Q: The target is a dual specificity protein phosphatase from Paramecium, possibly a single domain of it: MLNHNIALVMSLDNEIKDKGNLFVGGWESIKLIKDQQINAVLSAVWFGCKSLDKNVEHLIIKAEDNPNYEMSKHFEESVKFINDNLKITNVLVHCAAGISRSVCLIIAYMIKIHKIKPQDALMKIQQNRKWANPNDGFKKQLEKYYNEVIEGVQ

The starting design is a 68-residue minibinder: QPIEDMSEDQLMDLIVRAKVARYRAESPDSPEEALDKFYDAEDPNVDSRQLAQLRKVQEERRRRRRRQ

In silico complex, binder last:
Amino acid sequence: MLNHNIALVMSLDNEIKDKGNLFVGGWESIKLIKDQQINAVLSAVWFGCKSLDKNVEHLIIKAEDNPNYEMSKHFEESVKFINDNLKITNVLVHCAAGISRSVCLIIAYMIKIHKIKPQDALMKIQQNRKWANPNDGFKKQLEKYYNEVIEGVQ
Amino acid sequence: QPIEDMSEDQLMDLIVRAKVARYRAESPDSPEEALDKFYDAEDPNVDSRQLAQLRKVQEERRRRRRRQ
Repeated sequence: MLNHNIALVMSLDNEIKDKGNLFVGGWESIKLIKDQQINAVLSAVWFGCKSLDKNVEHLIIKAEDNPNYEMSKHFEESVKFINDNLKITNVLVHCAAGISRSVCLIIAYMIKIHKIKPQDALMKIQQNRKWANPNDGFKKQLEKYYNEVIEGVQ
Repeated sequence: QPIEDMSEDQLMDLIVRAKVARYRAESPDSPEEALDKFYDAEDPNVDSRQLAQLRKVQEERRRRRRRQ
């Protein structure tokens, strides 16, 4: 584990696909993207993010950590962003504190790409970021997404 | 939403929103410049201490609510 400002979520062990590691953090993790060789950032905060270097792929989702906020409308775009960029670079997904919004989008990625159950995905993230905990509304949306992915088997 | 019901992520949003607003007031040039200044200049240790203070307020309000 690096430090509490940024945490490694997974190292991809598939030699066919990837060169990148997936990271999670709060707003302050942006200060570490050069050190961690991160060239793709997903910012999941309603207040936004600073301008990054032009060589950094940057997706901004202005989301609130509110159980009634529909995060699921962002799942497919976020999954595509994470999956595509992990083929060529380290990727950071962050929100304000790196606990709920960013974790939710990472779990959606793990569900779609790796077919992992939401609770198992959360436990994997918690190995390096023990306070990771999407709000209850996001957890319900992730369960629904998992059921949709399993029914659609791709 | 009452503060005692907010998640840590929501509390950090609250802290950062207030600071971004202050940066905008100090530099009324553009919203993007205020965000740049926040991310570049803000010390995350200050924000962590403020988060800890807000969590103490949450606990006090939860205790009051339970007493009724």

Where do they meet?

A: All the structures and outcomes here are computed predictions, not assay measurements. Binder helix 1 lies against target D65, the loop around A97 and R101, reaching W46 and F47. Binder helix 2 follows the target's F47 to S51 loop and, with the start of helix 3, covers a helical patch bearing target W27, E28, I30 and K31.

Q: What does L35F/Y39F do in helix 2?

A: L35 rests on target F47, G48 and C49. Y39 touches target W27, I30, F47, C49 and K50, and hydrogen-bonds to K31 and the G48 backbone. The design is a poorer predicted binder, with no reliable placement. Losing the tyrosine hydroxyl or crowding position 35 could be responsible.

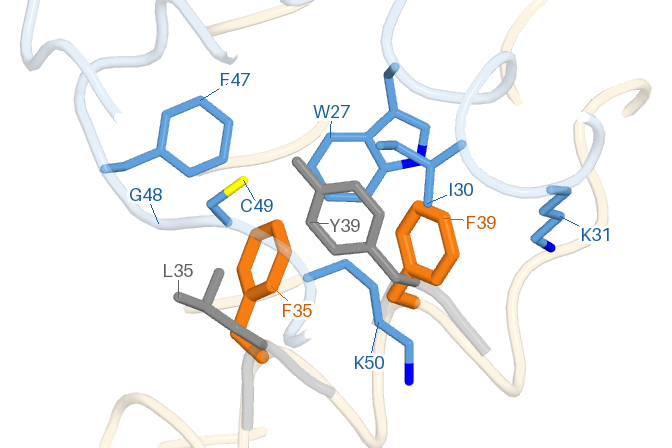
L35F/Y39F is shown near target W27, I30, K31 and F47 to K50, with old side chains gray, new ones orange and target residues blue. Dashes in these pictures mark polar contacts in a single prediction; the text goes by what most predictions agree on, which may be fewer bonds.

Q: What about D9E/F38Y?

A: D9, in helix 1, forms a salt bridge with target R101 and a hydrogen bond to the A97 backbone. F38, in helix 2, leans on target W27. The calculation disfavors the pair and leaves the binding mode uncertain. Both replacements are conservative, so at least one site may have little spare room.

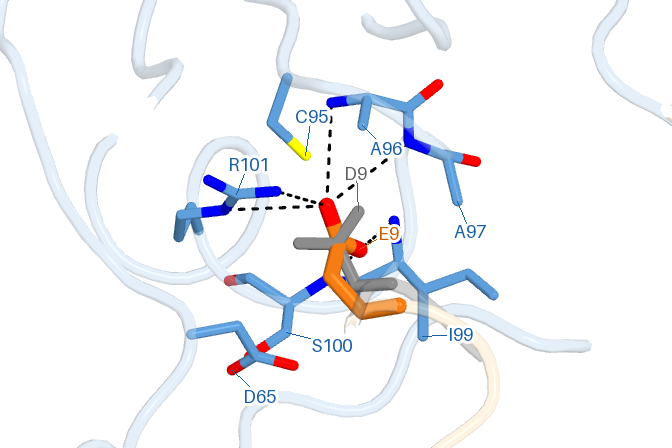
D9E is shown among target D65, A97, S100 and R101.

Q: And D40T?

A: D40, in helix 2, pairs with target K50. The replacement is expected to hurt. No dependable pose emerges, but neutral threonine cannot form that salt bridge, a likely cost.

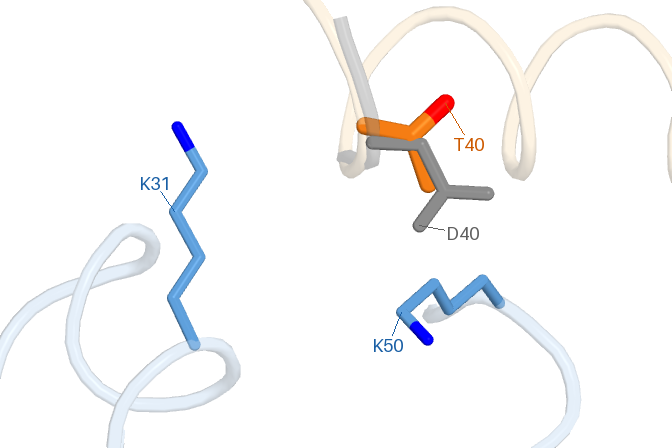
D40T appears beside target K31 and K50.

Q: How does D9Y/Q10L fare?

A: D9 bridges to target R101, while its neighbor Q10 hydrogen-bonds to the target's D65 backbone. This design is strongly disfavored, and its placement is unclear. Largely nonpolar side chains probably suit this polar site badly. The starting sequence remains the working design.

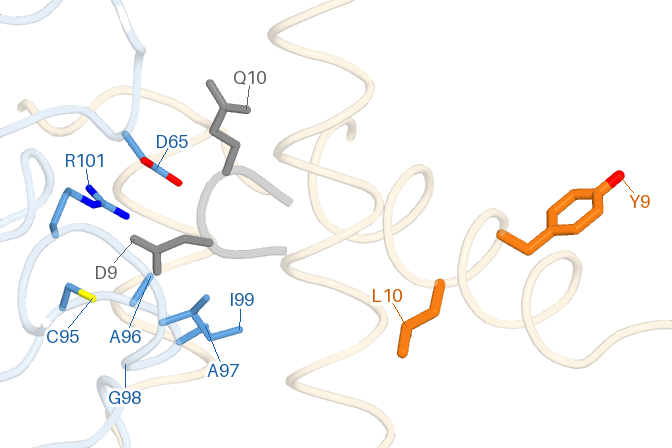
D9Y/Q10L is overlaid on the earlier pose, near target D65, A97 and R101.

Q: What happens with D47V?

A: D47, in helix 3, only grazes target W27. The replacement gives a far better predicted binder and becomes the working design. V47 settles against target W27, plausibly because a small hydrophobic group can cover the indole ring without the cost of stripping water from a carboxylate.

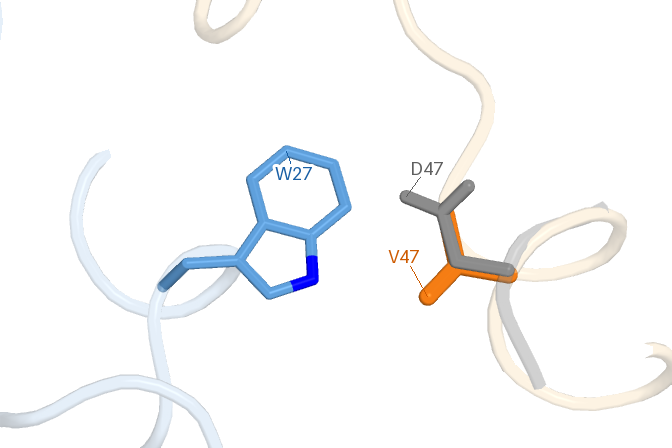
D47V is shown next to target W27.

Q: With V47 in place, what does R17W/P44Y do?

A: R17, in helix 1, touches target W46, and P44, in helix 3, sits against target W27, E28 and K31. The pair is predicted to be about neutral and is not kept. W17 still meets target W46, while Y44 contacts target H4 and E28. The backbones of binder Y39 and D40 lose their hydrogen bonds to target K31, so gains and losses may cancel.

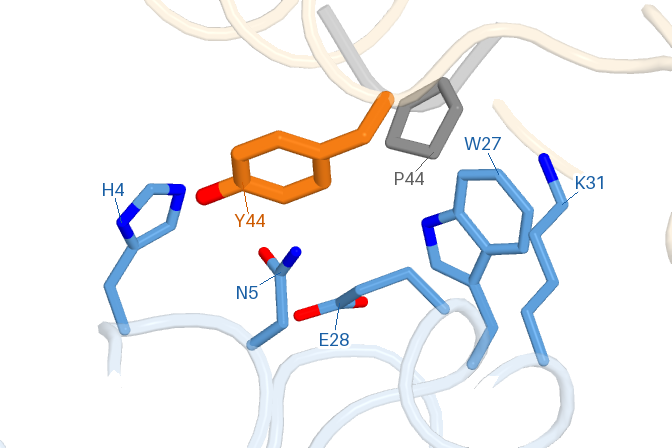
P44Y is shown with target H4, N5, W27, E28 and K31.

Q: And L35P/F38L?

A: L35 lies along target F47 to C49, and F38 against target W27. The design is predicted to be highly deleterious. P35 loses target F47, L38 touches target W27 and F47, and binder Y39 no longer bonds to target G48. Proline may distort helix 2, and leucine may substitute poorly for an aromatic ring, but the effects cannot be separated.

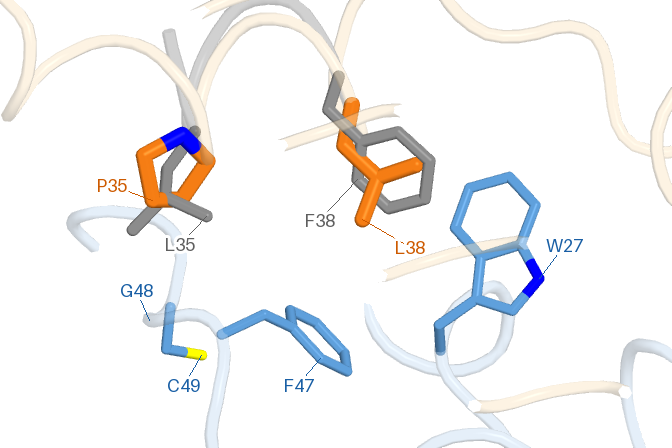
L35P/F38L appears against target W27, F47, G48 and C49.

Q: What does S7N change?

A: S7, in the loop before helix 1, hydrogen-bonds to target D65. Predicted binding is essentially unchanged, and serine stays. N7 makes the same bond, suggesting that either small polar side chain serves.

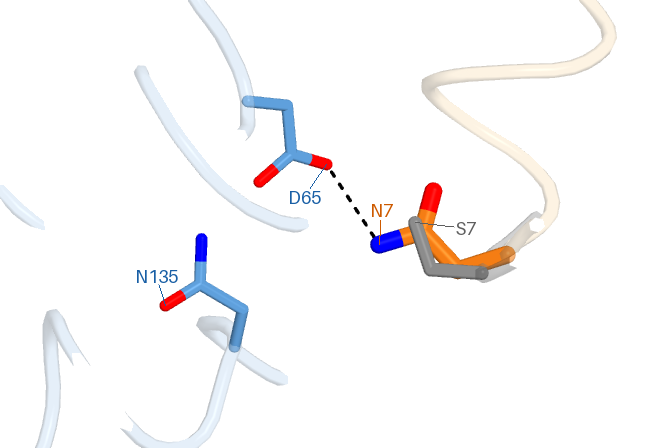
S7N is shown near target D65 and N135.

Q: How about D36Q/P44K?

A: D36, in helix 2, touches target K50 and bonds to the S51 backbone; P44 covers target W27, E28 and K31. The calculation disfavors this design. Q36 keeps target K50 but loses the hydrogen bond, and K44 trades the proline's partners for target N5. Either loss could matter.

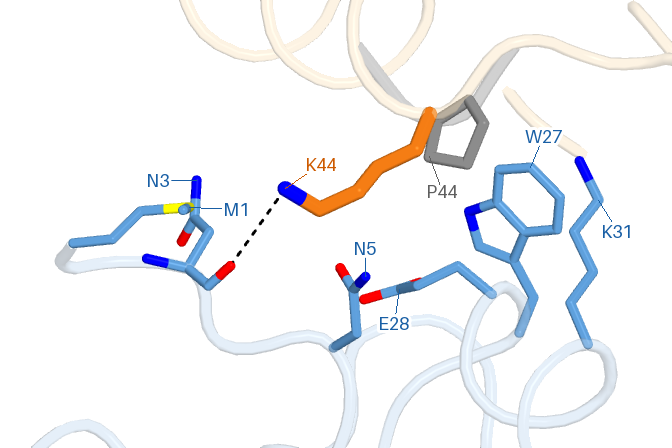
P44K is shown with target N5, W27, E28 and K31.

Q: And E42K?

A: E42, in the loop between helices 2 and 3, rests on target W27. Reversing its charge is expected to hurt. K42 finds no lasting partner, binder P44 leaves target W27, and the backbone bonds to target K31 disappear. Glutamate may help hold this turn in position.

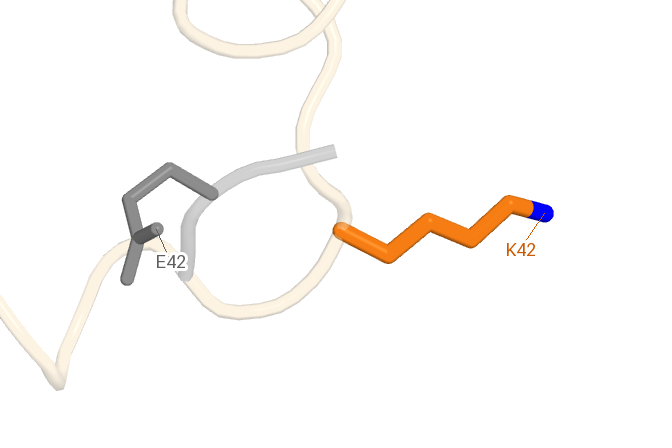
E42K is shown with the old binder overlaid on the new pose.

Q: What comes of D40G?

A: D40 pairs with target K50, and its backbone bonds to target K31. Glycine makes a poorer predicted binder. G40 merely brushes target K31. As with threonine, the missing negative charge is a likely cause, and glycine may also loosen the helix.

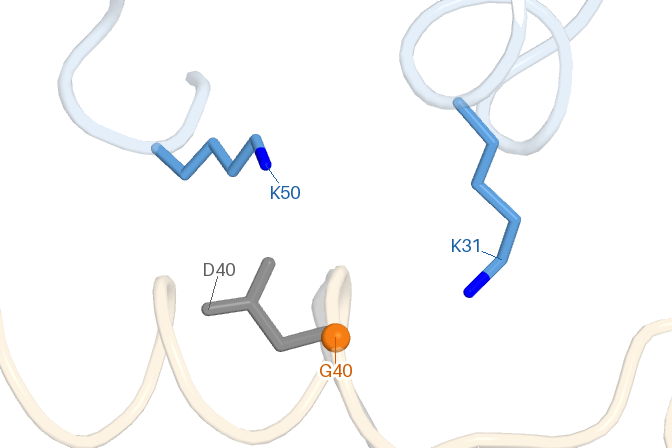
D40G appears beside target K31 and K50.

Q: What about Q10Y/E42R?

A: Q10 bonds to the backbone of target D65, and E42 contacts target W27. Together the replacements are strongly disfavored. Y10 scarcely reaches target D65, and R42 holds no stable contact. The losses at target W27 and K31 echo E42K; losing the glutamine's bond may add to the cost, though its share is not isolated.

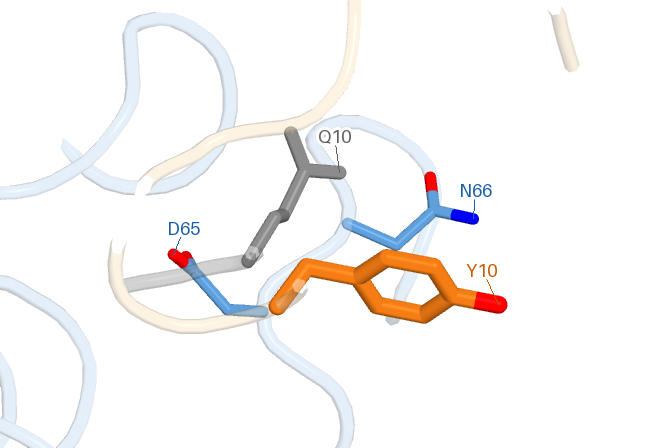
Q10Y is shown near target D65 and N66.

Q: How does F38K fare?

A: F38 lies against target W27. Lysine here is expected to hurt badly. It makes no persistent contact and the binder shifts, taking its L35 and Y39 off target F47 and breaking the bond from its S7 to target D65. The phenyl ring appears to anchor the wider interface.

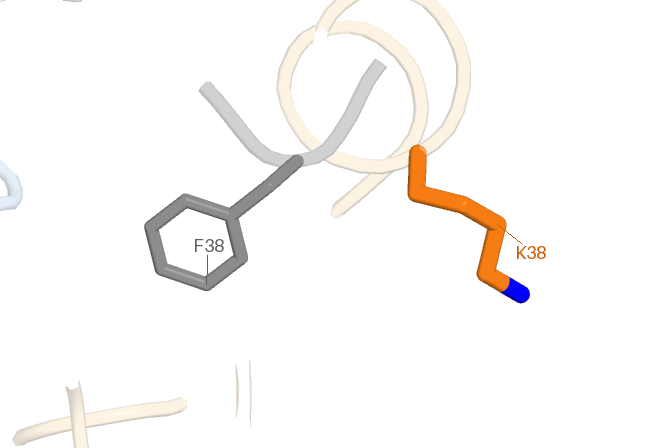
F38K is shown with the old binder superimposed on the new pose.

Q: And D40R/P44E?

A: D40 bridges to target K50, and P44 sits on target W27, E28 and K31. The result is a much poorer predicted binder. E44 gains a salt bridge with target K31, but R40 loses the one with target K50, and binder D36 loses its bond to target S51. Arginine probably suits these target lysines poorly, and the new ion pair does not rescue the design.

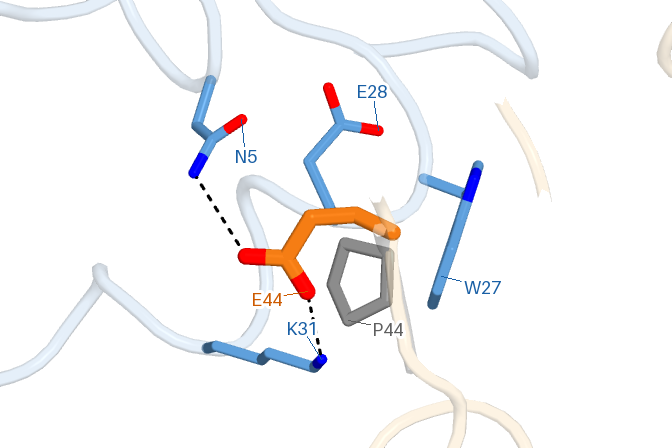
P44E is shown among target N5, W27, E28 and K31.

Q: What does Q10Y/V47K do?

A: Q10 hydrogen-bonds to target D65, and V47 covers target W27. The calculation strongly disfavors the pair. K47 keeps target W27, forms a salt bridge with target E28 and bonds to the target's A97 backbone, while Y10 hardly meets target D65. The added contacts may be outweighed by the lysine's closeness to positive target R129, by its partial burial, or by the loss of Q10.

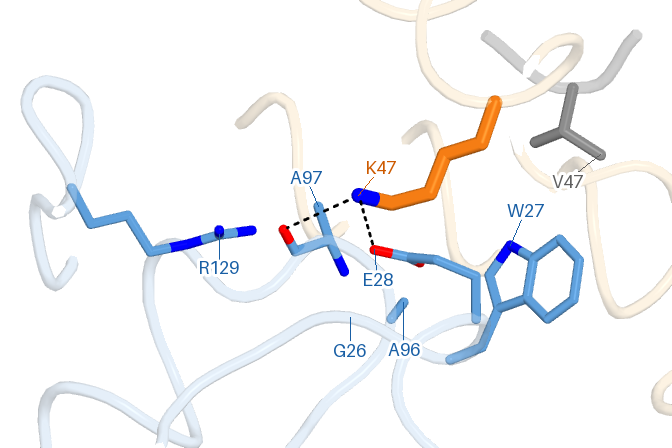
V47K is shown with target W27, E28, A97 and R129.

Q: What about M12N/P44Q?

A: M12, in helix 1, spans target W27, A96 and A97; P44 meets target W27, E28 and K31. This design is predicted to be highly deleterious. N12 retains only target A97, and although Q44 hydrogen-bonds to target W27 and E28, binder S7, D9 and Y39 lose hydrogen bonds. Polar groups may be a poor exchange for nonpolar packing here.

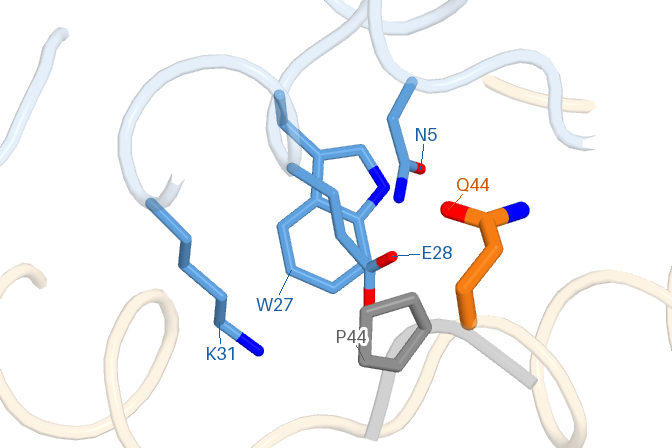
P44Q appears near target N5, W27, E28 and K31.

Q: And V16I/L35E?

A: V16, in helix 1, touches target F47, and L35 lies along target F47 to C49. The pair is favored by the calculation and becomes the working design. I16 reaches target A96 as well as F47, while E35 rests on target G48 and bonds to the C49 backbone. Binder D36 gains a bond to target S51, binder R17 moves from target W46 to F47, and binder Y39 leaves target F47. Fuller packing, new hydrogen bonds or both could explain the gain.

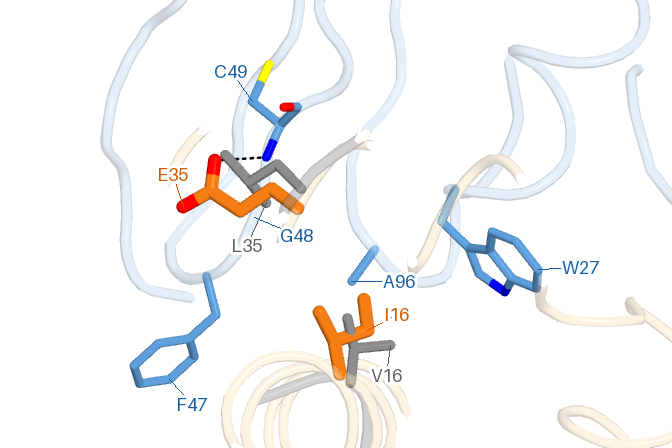
V16I/L35E is shown with target W27, F47, G48, C49 and A96.

Q: How does D9E/D13A fare?

A: D9 and D13, in helix 1, both form salt bridges with target R101. D9 also bonds to the backbone of target A97 and S100, and D13 touches target F47. The design is a far poorer predicted binder, with no trustworthy pose. Alanine removes a charge, and glutamate may be too long for the loop, as D9E/F38Y also suggests.

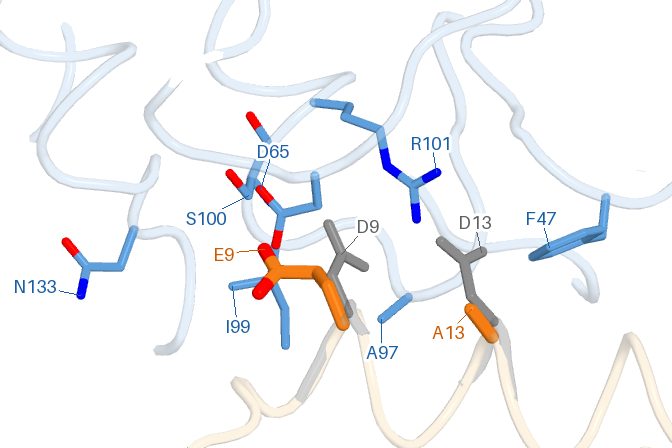
D9E/D13A is overlaid on the earlier pose, near target F47, A97, S100 and R101.

Q: Which design is best overall?

A: The one carrying V16I/L35E/D47V, a far better predicted binder than the start, with a confidently modelled interface: QPIEDMSEDQLMDLIIRAKVARYRAESPDSPEEAEDKFYDAEDPNVVSRQLAQLRKVQEERRRRRRRQ

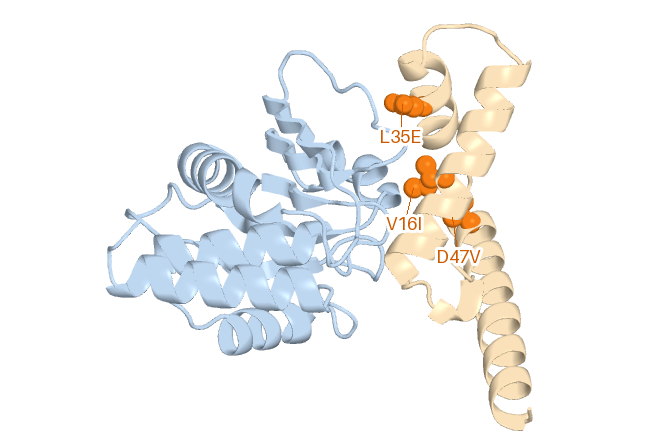
The whole final complex is shown with the target pale blue, the binder pale orange and side chains that differ from the start as orange spheres.

Q: What does this target want from a binder?

A: The predictions favor nonpolar cover around target W27, from binder M12, F38, P44 and V47. The evidence is clearest for phenylalanine at 38 and valine at 47, where single replacements have large effects. They also favor aspartate at binder 40, facing target K50, and glutamate at 42 in the adjoining turn.

Elsewhere the evidence comes mostly from paired replacements and is less certain. The favored design keeps binder D9 and D13 against target R101, binder Q10 on the target's D65 backbone, and binder D36 and Y39 bonded to the target's G48 to S51 stretch. Isoleucine at 16 and glutamate at 35 are expected to help as a pair, and position 7 accepts serine or asparagine.

The calculation argues against positive charge at binder 38 and 42, and disfavors designs carrying it at 40, 44 or 47, as well as those with proline at 35 or a larger residue at 9. Designs that add a salt bridge while giving up established packing or hydrogen bonds can still be much poorer predicted binders.